Designing an antibody Fv against ferredoxin

The surface of ferredoxin that this antibody covers is mostly loop, bordered by stretches of helix and strand. It offers small hydrophobic side chains, cysteines, accessible backbone and several acidic groups.

The target sequence: MANVENRVSENVEGEYYVDDQCIACGVCVGEAPDNFEMSGDYAYVFKQPENEDEREACESALNACPVDAIGNDG

The starting design: VH: EVQLVQSGAEVKKPGSSVKVSCKASGYIDTRFRIHWVRQAPGQSLEWIGYIRLDGGLIDYNQKFKNRATLTVDNPTNTAYMELSSLRSEDTAFYYCVNLRGDSDYWGQGTLVTVSS VL: DIQLTQSPSTLSASVGDRVTITCRASESTYEYGYNTLTWFQQKPGKAPKLLMYAGSKLGSGVPSRFSGSGSGTEFTLTISSLQPDDFATYYCQQIDYTFLSFGQGTKVEVK

This is the structural model for those sequences.
């Protein structure tokens, strides 16, 4: 559902990203605080997952996004 | 583009159950989320719960948790909302909806009338 | 649960009027949530149509005469010059995690 072509520019390169559908609800930062951060108007990935725990957290953030603005096909 | 098409209107007696279907078509994957909301005539919208079409995620408004059951039929991209122990206050339009940031896809609505 | 209260409940207006609708939340949104307030338009017999999301962003295909503002617990929807197509009922909504809360609606009627 997220579109890699519309990802926000602050995302670090890698598998996970936030696209421009983000509504700044902050749920993803709550689910994966080591990987997602708020930019004021939207969230973005500041660090790709470095271990299995962070990977599971990023999948939880993807699943919890109410507007499906998080992709894992980056 | 996505379309959500719901089953037709239902007239039910108090104490019975109703099962409303919502078929998703168009560009869909298994992570597609269907929210269910209802609207009593002349009233506001009320959230019932949501289910992902792969059946992997489900959640309910606590008000409905003991009476509502959300299910999916994966092969047909169809979600179902069943509401049991119906009473007159359950008379409403029931909608399925997929939320997006800049647009939403709504079903056409299903009127469920519970007549005493 | 967040309670959303809209004012006014009903508003009589003429084509060309500036219309302002207020939505007040009983508490601020989720801890990290900035602004999840959404505005919908609904006409009789039809499903709601998204107008505004994230408080101030226009929905797809929505005319620029619609604008939204506000933060925290108080939000407004403004129609700068009411058109005949704008006579409808308007709802605010917030997303608190996956939970959806709705205002009671504001009906905009022909004066």
């Amino acid at each position: 559902m997220a579109n890699v072509e519309n990802r926000v520019s602050e995302n670090v390169e890698g598998e996970y990203y936030v696209d421009d559908q983000c509504i700044a609800c902050g749920v993803c930062v709550g689910e994966a605080p080591d990987n997602f951060e708020m930019s004021g108007d939207y969230a973005y990935v500041f660090k790709q997952p470095e271990n299995e725990d962070e990977r599971e957290a990023c999948e939880s953030a993807l699943n919890a996004c109410p507007v499906d603005a998080i992709g894992n096909d980056g | 583009e996505v379309q959500l098409v719901q089953s037709g209107a239902e007239v039910k007696k108090p104490g019975s159950s109703v099962k409303v279907s919502c078929k998703a078509s168009g560009y869909i994957d298994t992570r597609f989320r269907i929210h269910w909301v209802r609207q009593a005539p002349g009233q506001s919208l009320e959230w019932i719960g949501y289910i992902r079409l792969d059946g992997g995620l489900i959640d309910y408004n606590q008000k409905f948790k003991n009476r509502a059951t959300l299910t999916v039929d994966n092969p047909t991209n169809t979600a179902y909302m069943e509401l049991s122990s119906l009473r007159s206050e359950d008379t409403a339009f029931y909608y399925c909806v997929n939320l997006r940031g800049d647009s939403d896809y709504w079903g056409q609505g299903t009127l469920v009338t519970v007549s005493s | 649960d967040i309670q959303l209260t809209q004012s006014p409940s009903t508003l009589s207006a003429s084509v060309g009027d500036r219309v302002t609708i207020t939505c007040r939340a009983s508490e601020s949104t989720y801890e990290y949530g900035y602004n999840t307030l959404t505005w919908f338009q609904q006409k009789p017999g039809k499903a709601p149509k998204l107008l505004m999301y994230a408080g101030s962003k226009l929905g797809s295909g929505v005319p620029s005469r619609f604008s939204g503002s506000g933060s925290g617990t108080e939000f407004t929807l403004t129609i700068s010059s009411l058109q005949p197509d704008d006579f409808a009922t308007y709802y605010c909504q917030q997303i608190d995690y996956t939970f959806l809360s709705f205002g009671q609606g504001t009906k905009v009627e022909v004066k």

Every structure and effect here comes from comparing computed models of the interface, and none is measured. Binder residues carry HC or LC for heavy or light chain, unprefixed residues belong to the target, and numbering is sequential along each chain. Each variant is built on the best design so far and compared with it.

HC L99 grazes P66 and V67, while HC G101 brushes Q21, I23 and V67. Judge the HC L99R + HC G101E variant: does predicted binding drop?

Prediction: Yes, it drops. The complex cannot be placed reliably, so new contacts are unknown. Glutamate may be unwelcome near an acidic surface, but either change could be responsible.

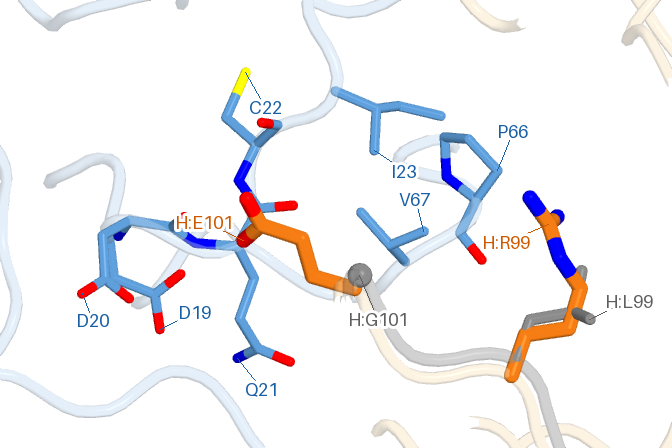
HC L99R + HC G101E is overlaid on the earlier pose near Q21, I23, P66 and V67, with old side chains gray, new ones orange and target residues blue. Dashes in these pictures mark polar contacts in a single prediction; the description keeps to bonds found in a majority of the models.

HC G101, in CDR-H3, has no side chain to offer, and LC D96 makes no lasting contact. Is modelled binding diminished in the HC G101R + LC D96Y variant?

Prediction: No, it is enhanced, and both changes are kept. HC R101 lies against Q21 and I23 and hydrogen-bonds to the backbone of C22 and D41, while LC K57 gains a salt bridge to D41. LC Y96 stays unengaged, so arginine's reach and hydrogen-bond donors are the likelier explanation, though unproven.

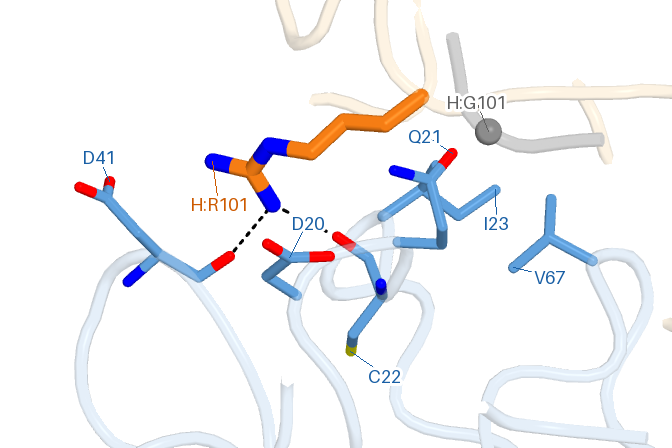
HC G101R is shown with Q21, C22, I23 and D41.

LC Y32 rests on G26, and LC I95 on P66. What is the impact of LC Y32H + LC I95T on computed binding strength?

Prediction: It decreases, and no dependable pose emerges. Both replacements are smaller and more polar, so lost hydrophobic contact is a plausible cause.

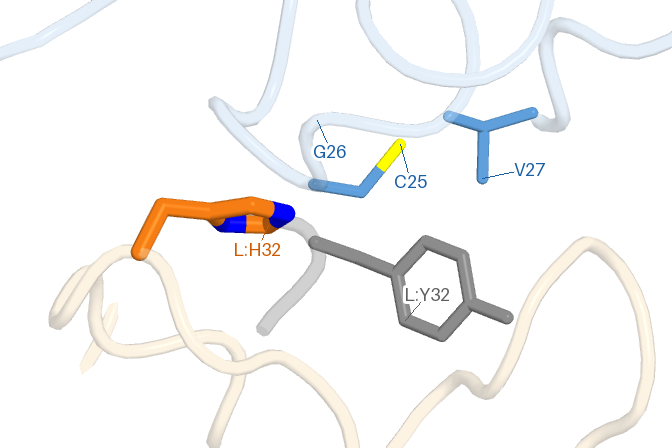
LC Y32H is overlaid on the earlier pose beside C25, G26 and V27.

HC L57 leans on N63, and LC Y97 on V27. Judge HC L57I + LC Y97Q: does predicted binding drop?

Prediction: Yes, it drops. HC I57 still meets N63 and HC R31 picks up M1, but LC Q97 only skims V27. Glutamine probably covers that valine less well than an aromatic ring does.

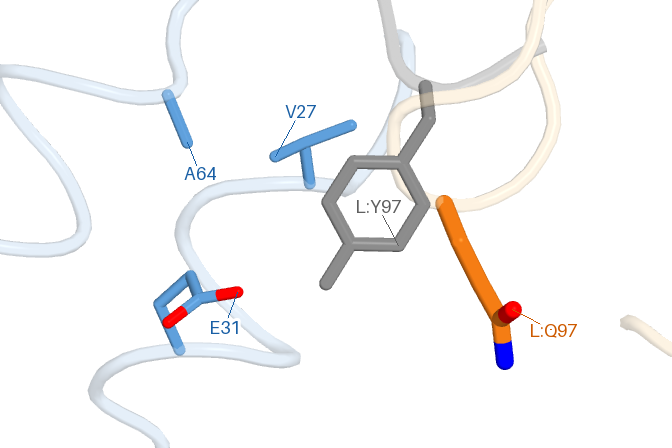
LC Y97Q is shown with V27, E31 and A64.

HC R101 engages Q21, C22, I23 and D41, whereas LC Y34 just reaches A24. Is modelled binding diminished in HC R101G + LC Y34R?

Prediction: No, it is about the same, and the variant is not adopted. The HC R101 hydrogen bonds and the LC K57 salt bridge disappear. However, LC R34 contacts G40 and bonds to its backbone, and LC T36 meets I23, so gains may offset losses.

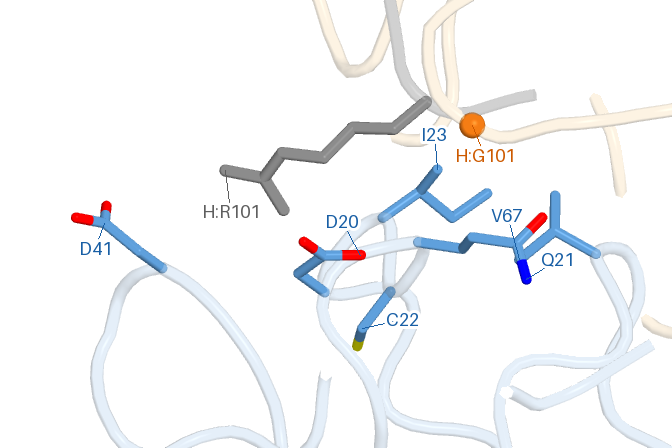
HC R101G is shown with Q21, C22, I23 and D41.

HC R100 lightly contacts Q21 and V67, and LC K57 pairs with D41. How does HC R100D + LC K57N affect computed binding strength?

Prediction: It decreases sharply, leaving no trustworthy pose. Removing two positive charges and adding a negative one probably suits this acidic target poorly.

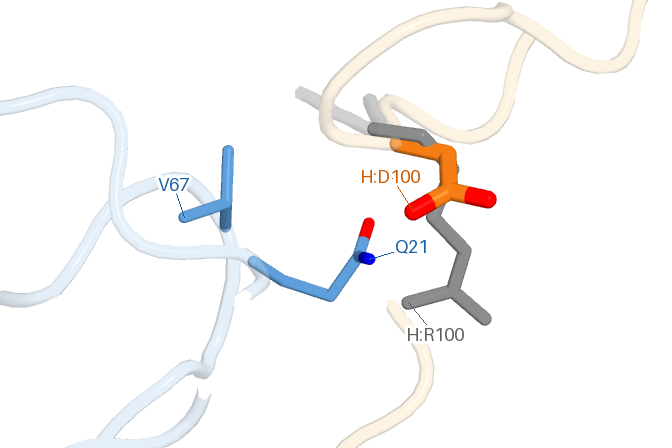
HC R100D is overlaid on the earlier pose near Q21 and V67.

HC R52 hydrogen-bonds to N63, and LC Y32 sits against G26. Judge HC R52S + LC Y32K: does predicted binding drop?

Prediction: No, it holds roughly steady, and the best design so far stands. Neither new residue keeps a stable contact, and HC R33 loses its packing against D68. Both old side chains seem dispensable, which casts suspicion on LC I95T in the earlier pair.

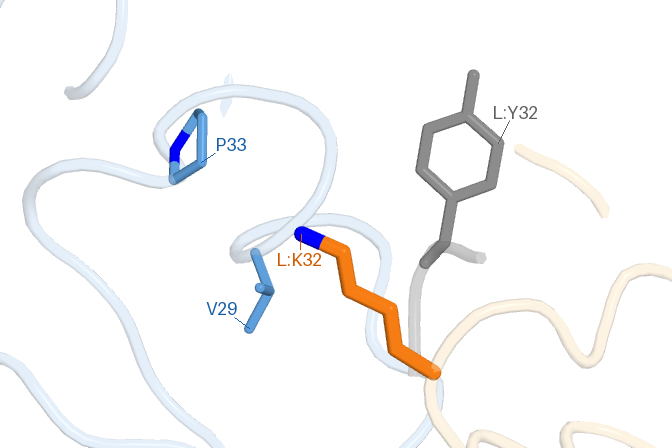
LC Y32K is shown near V29 and P33, with the old binder overlaid on the new pose.

HC D29 touches M1 and bonds to its backbone, while LC Y34 has only glancing contact with A24. Is modelled binding diminished in HC D29S + LC Y34Q?

Prediction: No, it is enhanced, and both changes carry forward. HC S29 preserves both interactions with M1, which HC R31 now also touches. LC Q34 settles against A24, C25 and M38. Flexible glutamine may fit here better than a rigid ring, and shedding a negative charge may also help.

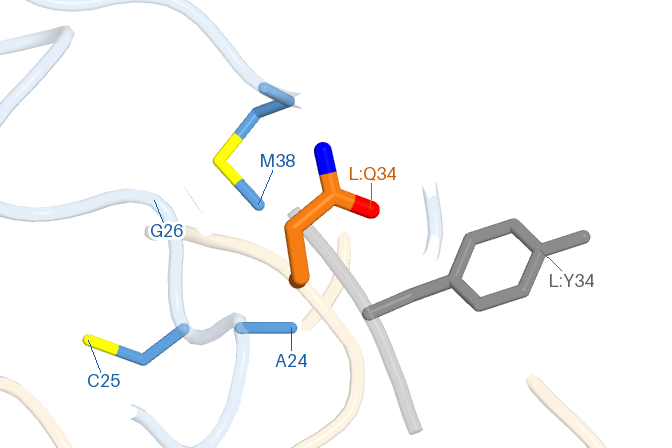
LC Y34Q is shown with A24, C25, G26 and M38.

In CDR-H1, HC Y27 brushes N3 and HC S29 bonds to the M1 backbone. What does HC Y27G + HC S29T do to computed binding strength?

Prediction: It is essentially unaffected, and neither change is kept. HC G27 has no consistent partner, and HC T29 touches M1 without the hydrogen bond. The lost contacts apparently contribute little.

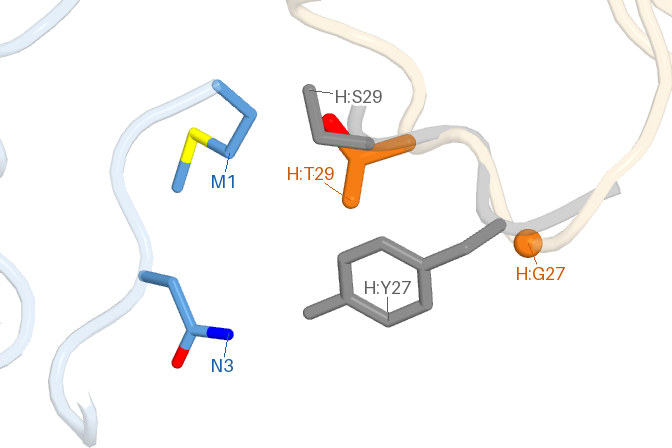
HC Y27G + HC S29T is shown with M1 and N3.

HC S29 again starts bonded to M1, and LC G33 has no regular contact. Judge HC S29V + LC G33P: does predicted binding drop?

Prediction: No, it holds about steady, and the variant is set aside. HC V29 rests on M1, while LC P33 stays uninvolved. Valine's side chain cannot hydrogen-bond, which again suggests that this bond is optional.

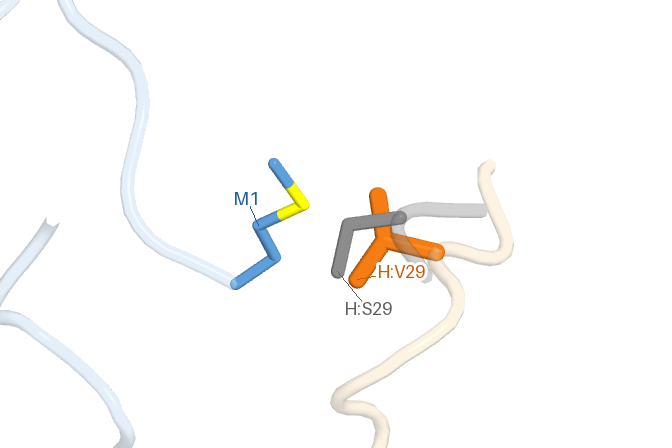
HC S29V is shown beside M1.

HC R33 bonds to the backbone of N63 and C65 and lies against D68 in a salt bridge, while HC L57 contacts N63. Is modelled binding diminished in HC R33H + HC L57V?

Prediction: Yes, greatly diminished, with no reliable pose. Histidine is shorter and mostly neutral, so it probably cannot sustain arginine's network, although the smaller valine may share the blame.

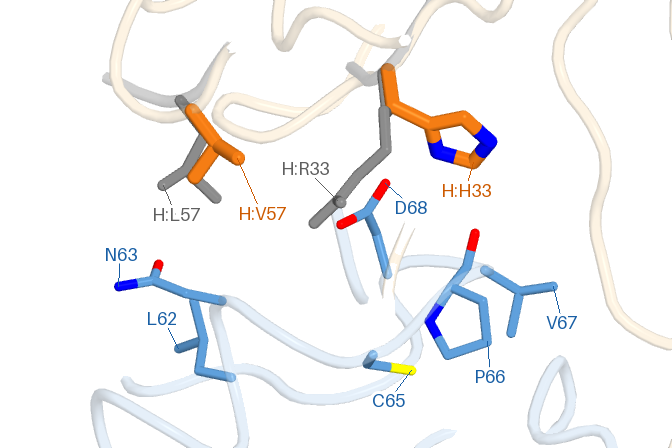
HC R33H + HC L57V is overlaid on the earlier pose near N63, C65 and D68.

HC T30 grazes M1, and in the current model HC R100 lies against Q21 and hydrogen-bonds to it. What is the impact of HC T30Y + HC R100S on computed binding strength?

Prediction: It decreases. HC Y30 only skims N72, and HC S100 only skims V67. HC R101 loses hydrogen bonds to Q21 and D41, and LC Y97 loses one to E31, suggesting that HC R100 helps seat the wider interface.

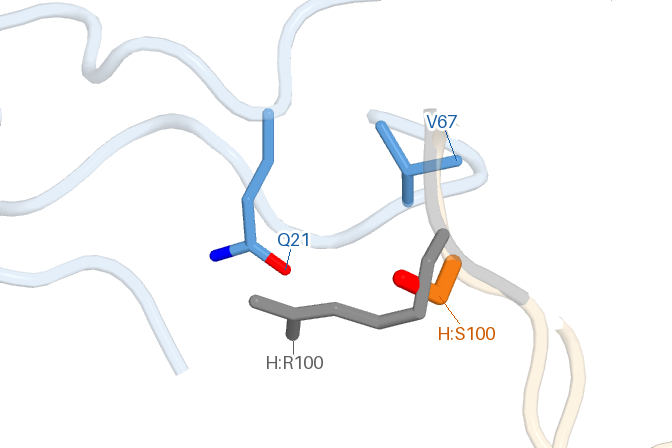
HC R100S is shown with Q21 and V67.

LC E31 has no stable partner, and LC T98 sits against A64. Judge LC E31Y + LC T98S: does predicted binding drop?

Prediction: No, it climbs, and both changes are kept. LC Y31 covers G26 and V27, LC S98 lightly contacts A64, C65 and P66, and HC R31 gains a hydrogen bond to N72. Trading an idle acid for a ring over a nonpolar patch is the likely benefit.

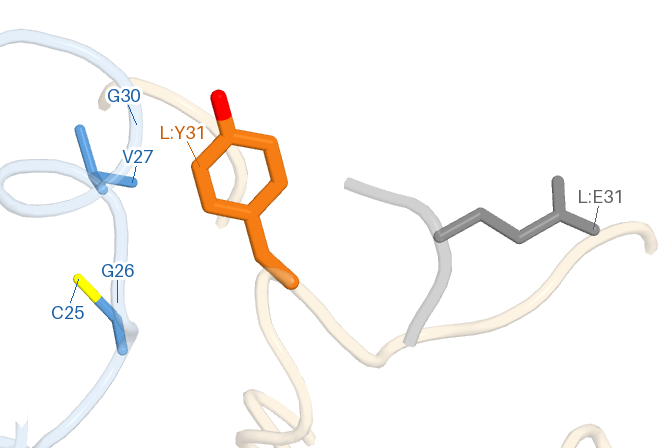
LC E31Y is shown near G26, V27 and G30, with the old binder overlaid on the new pose.

Neither HC D102 nor LC G55 consistently touches the target. Is modelled binding diminished in HC D102G + LC G55V?

Prediction: No, it is enhanced, and both changes stay. Neither new residue engages the target. HC R33 gains a bond to the C65 backbone, while HC R101 loses packing with C22 and LC Y32 with G26. These contacts do not explain the gain, though removing another negative charge might.

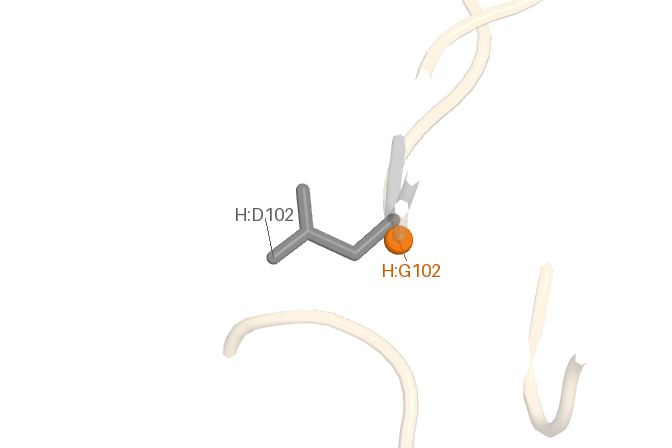
HC D102G is shown with no target residue close enough to draw.

HC L99 brushes P66 and V67, and LC T36 rests on C25. How does HC L99A + LC T36S affect computed binding strength?

Prediction: It decreases sharply, and the pose becomes uncertain. Both changes trim nonpolar bulk that may support the binding loops as well as touch the target.

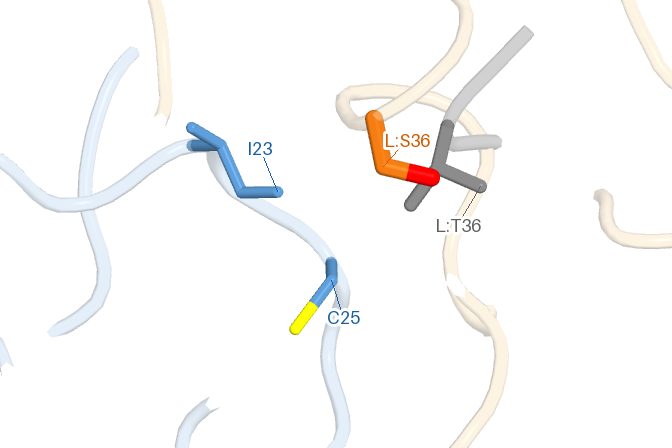
LC T36S is overlaid on the earlier pose beside I23 and C25.

The best design overall carries HC D29S + HC G101R + HC D102G + LC E31Y + LC Y34Q + LC G55V + LC D96Y + LC T98S. Its interface is confidently modelled, and it is predicted to bind far better than the starting design.

Its sequence: VH: EVQLVQSGAEVKKPGSSVKVSCKASGYISTRFRIHWVRQAPGQSLEWIGYIRLDGGLIDYNQKFKNRATLTVDNPTNTAYMELSSLRSEDTAFYYCVNLRRGSDYWGQGTLVTVSS VL: DIQLTQSPSTLSASVGDRVTITCRASESTYYYGQNTLTWFQQKPGKAPKLLMYAVSKLGSGVPSRFSGSGSGTEFTLTISSLQPDDFATYYCQQIYYSFLSFGQGTKVEVK

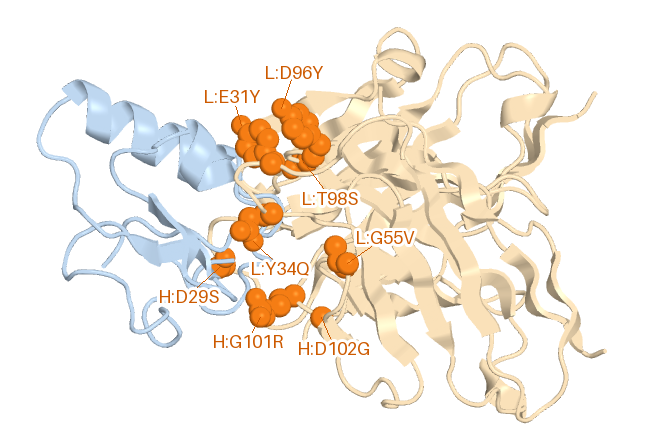
The whole final complex is shown with the target pale blue, the binder pale orange and side chains that differ from the start as orange spheres.

What, then, does this target want? Since changes come in pairs, individual roles remain inferences. The predictions favor long, positive side chains facing its acids and backbone: HC R33 at N63, C65 and D68, HC R100 and HC R101 around Q21, and LC K57 at D41. They favor aromatic LC Y31 and LC Y97 over V27, LC Q34 against A24, C25 and M38, and retained bulk at HC L99, LC T36 and LC I95. HC position 29 accepts serine, threonine or valine, and HC R52 and LC Y32 appear replaceable. The predictions argue against adding acids to CDR-H3, giving up its arginines or HC R33 without compensating contacts, and shrinking the side chains that meet C25, V27 and P66.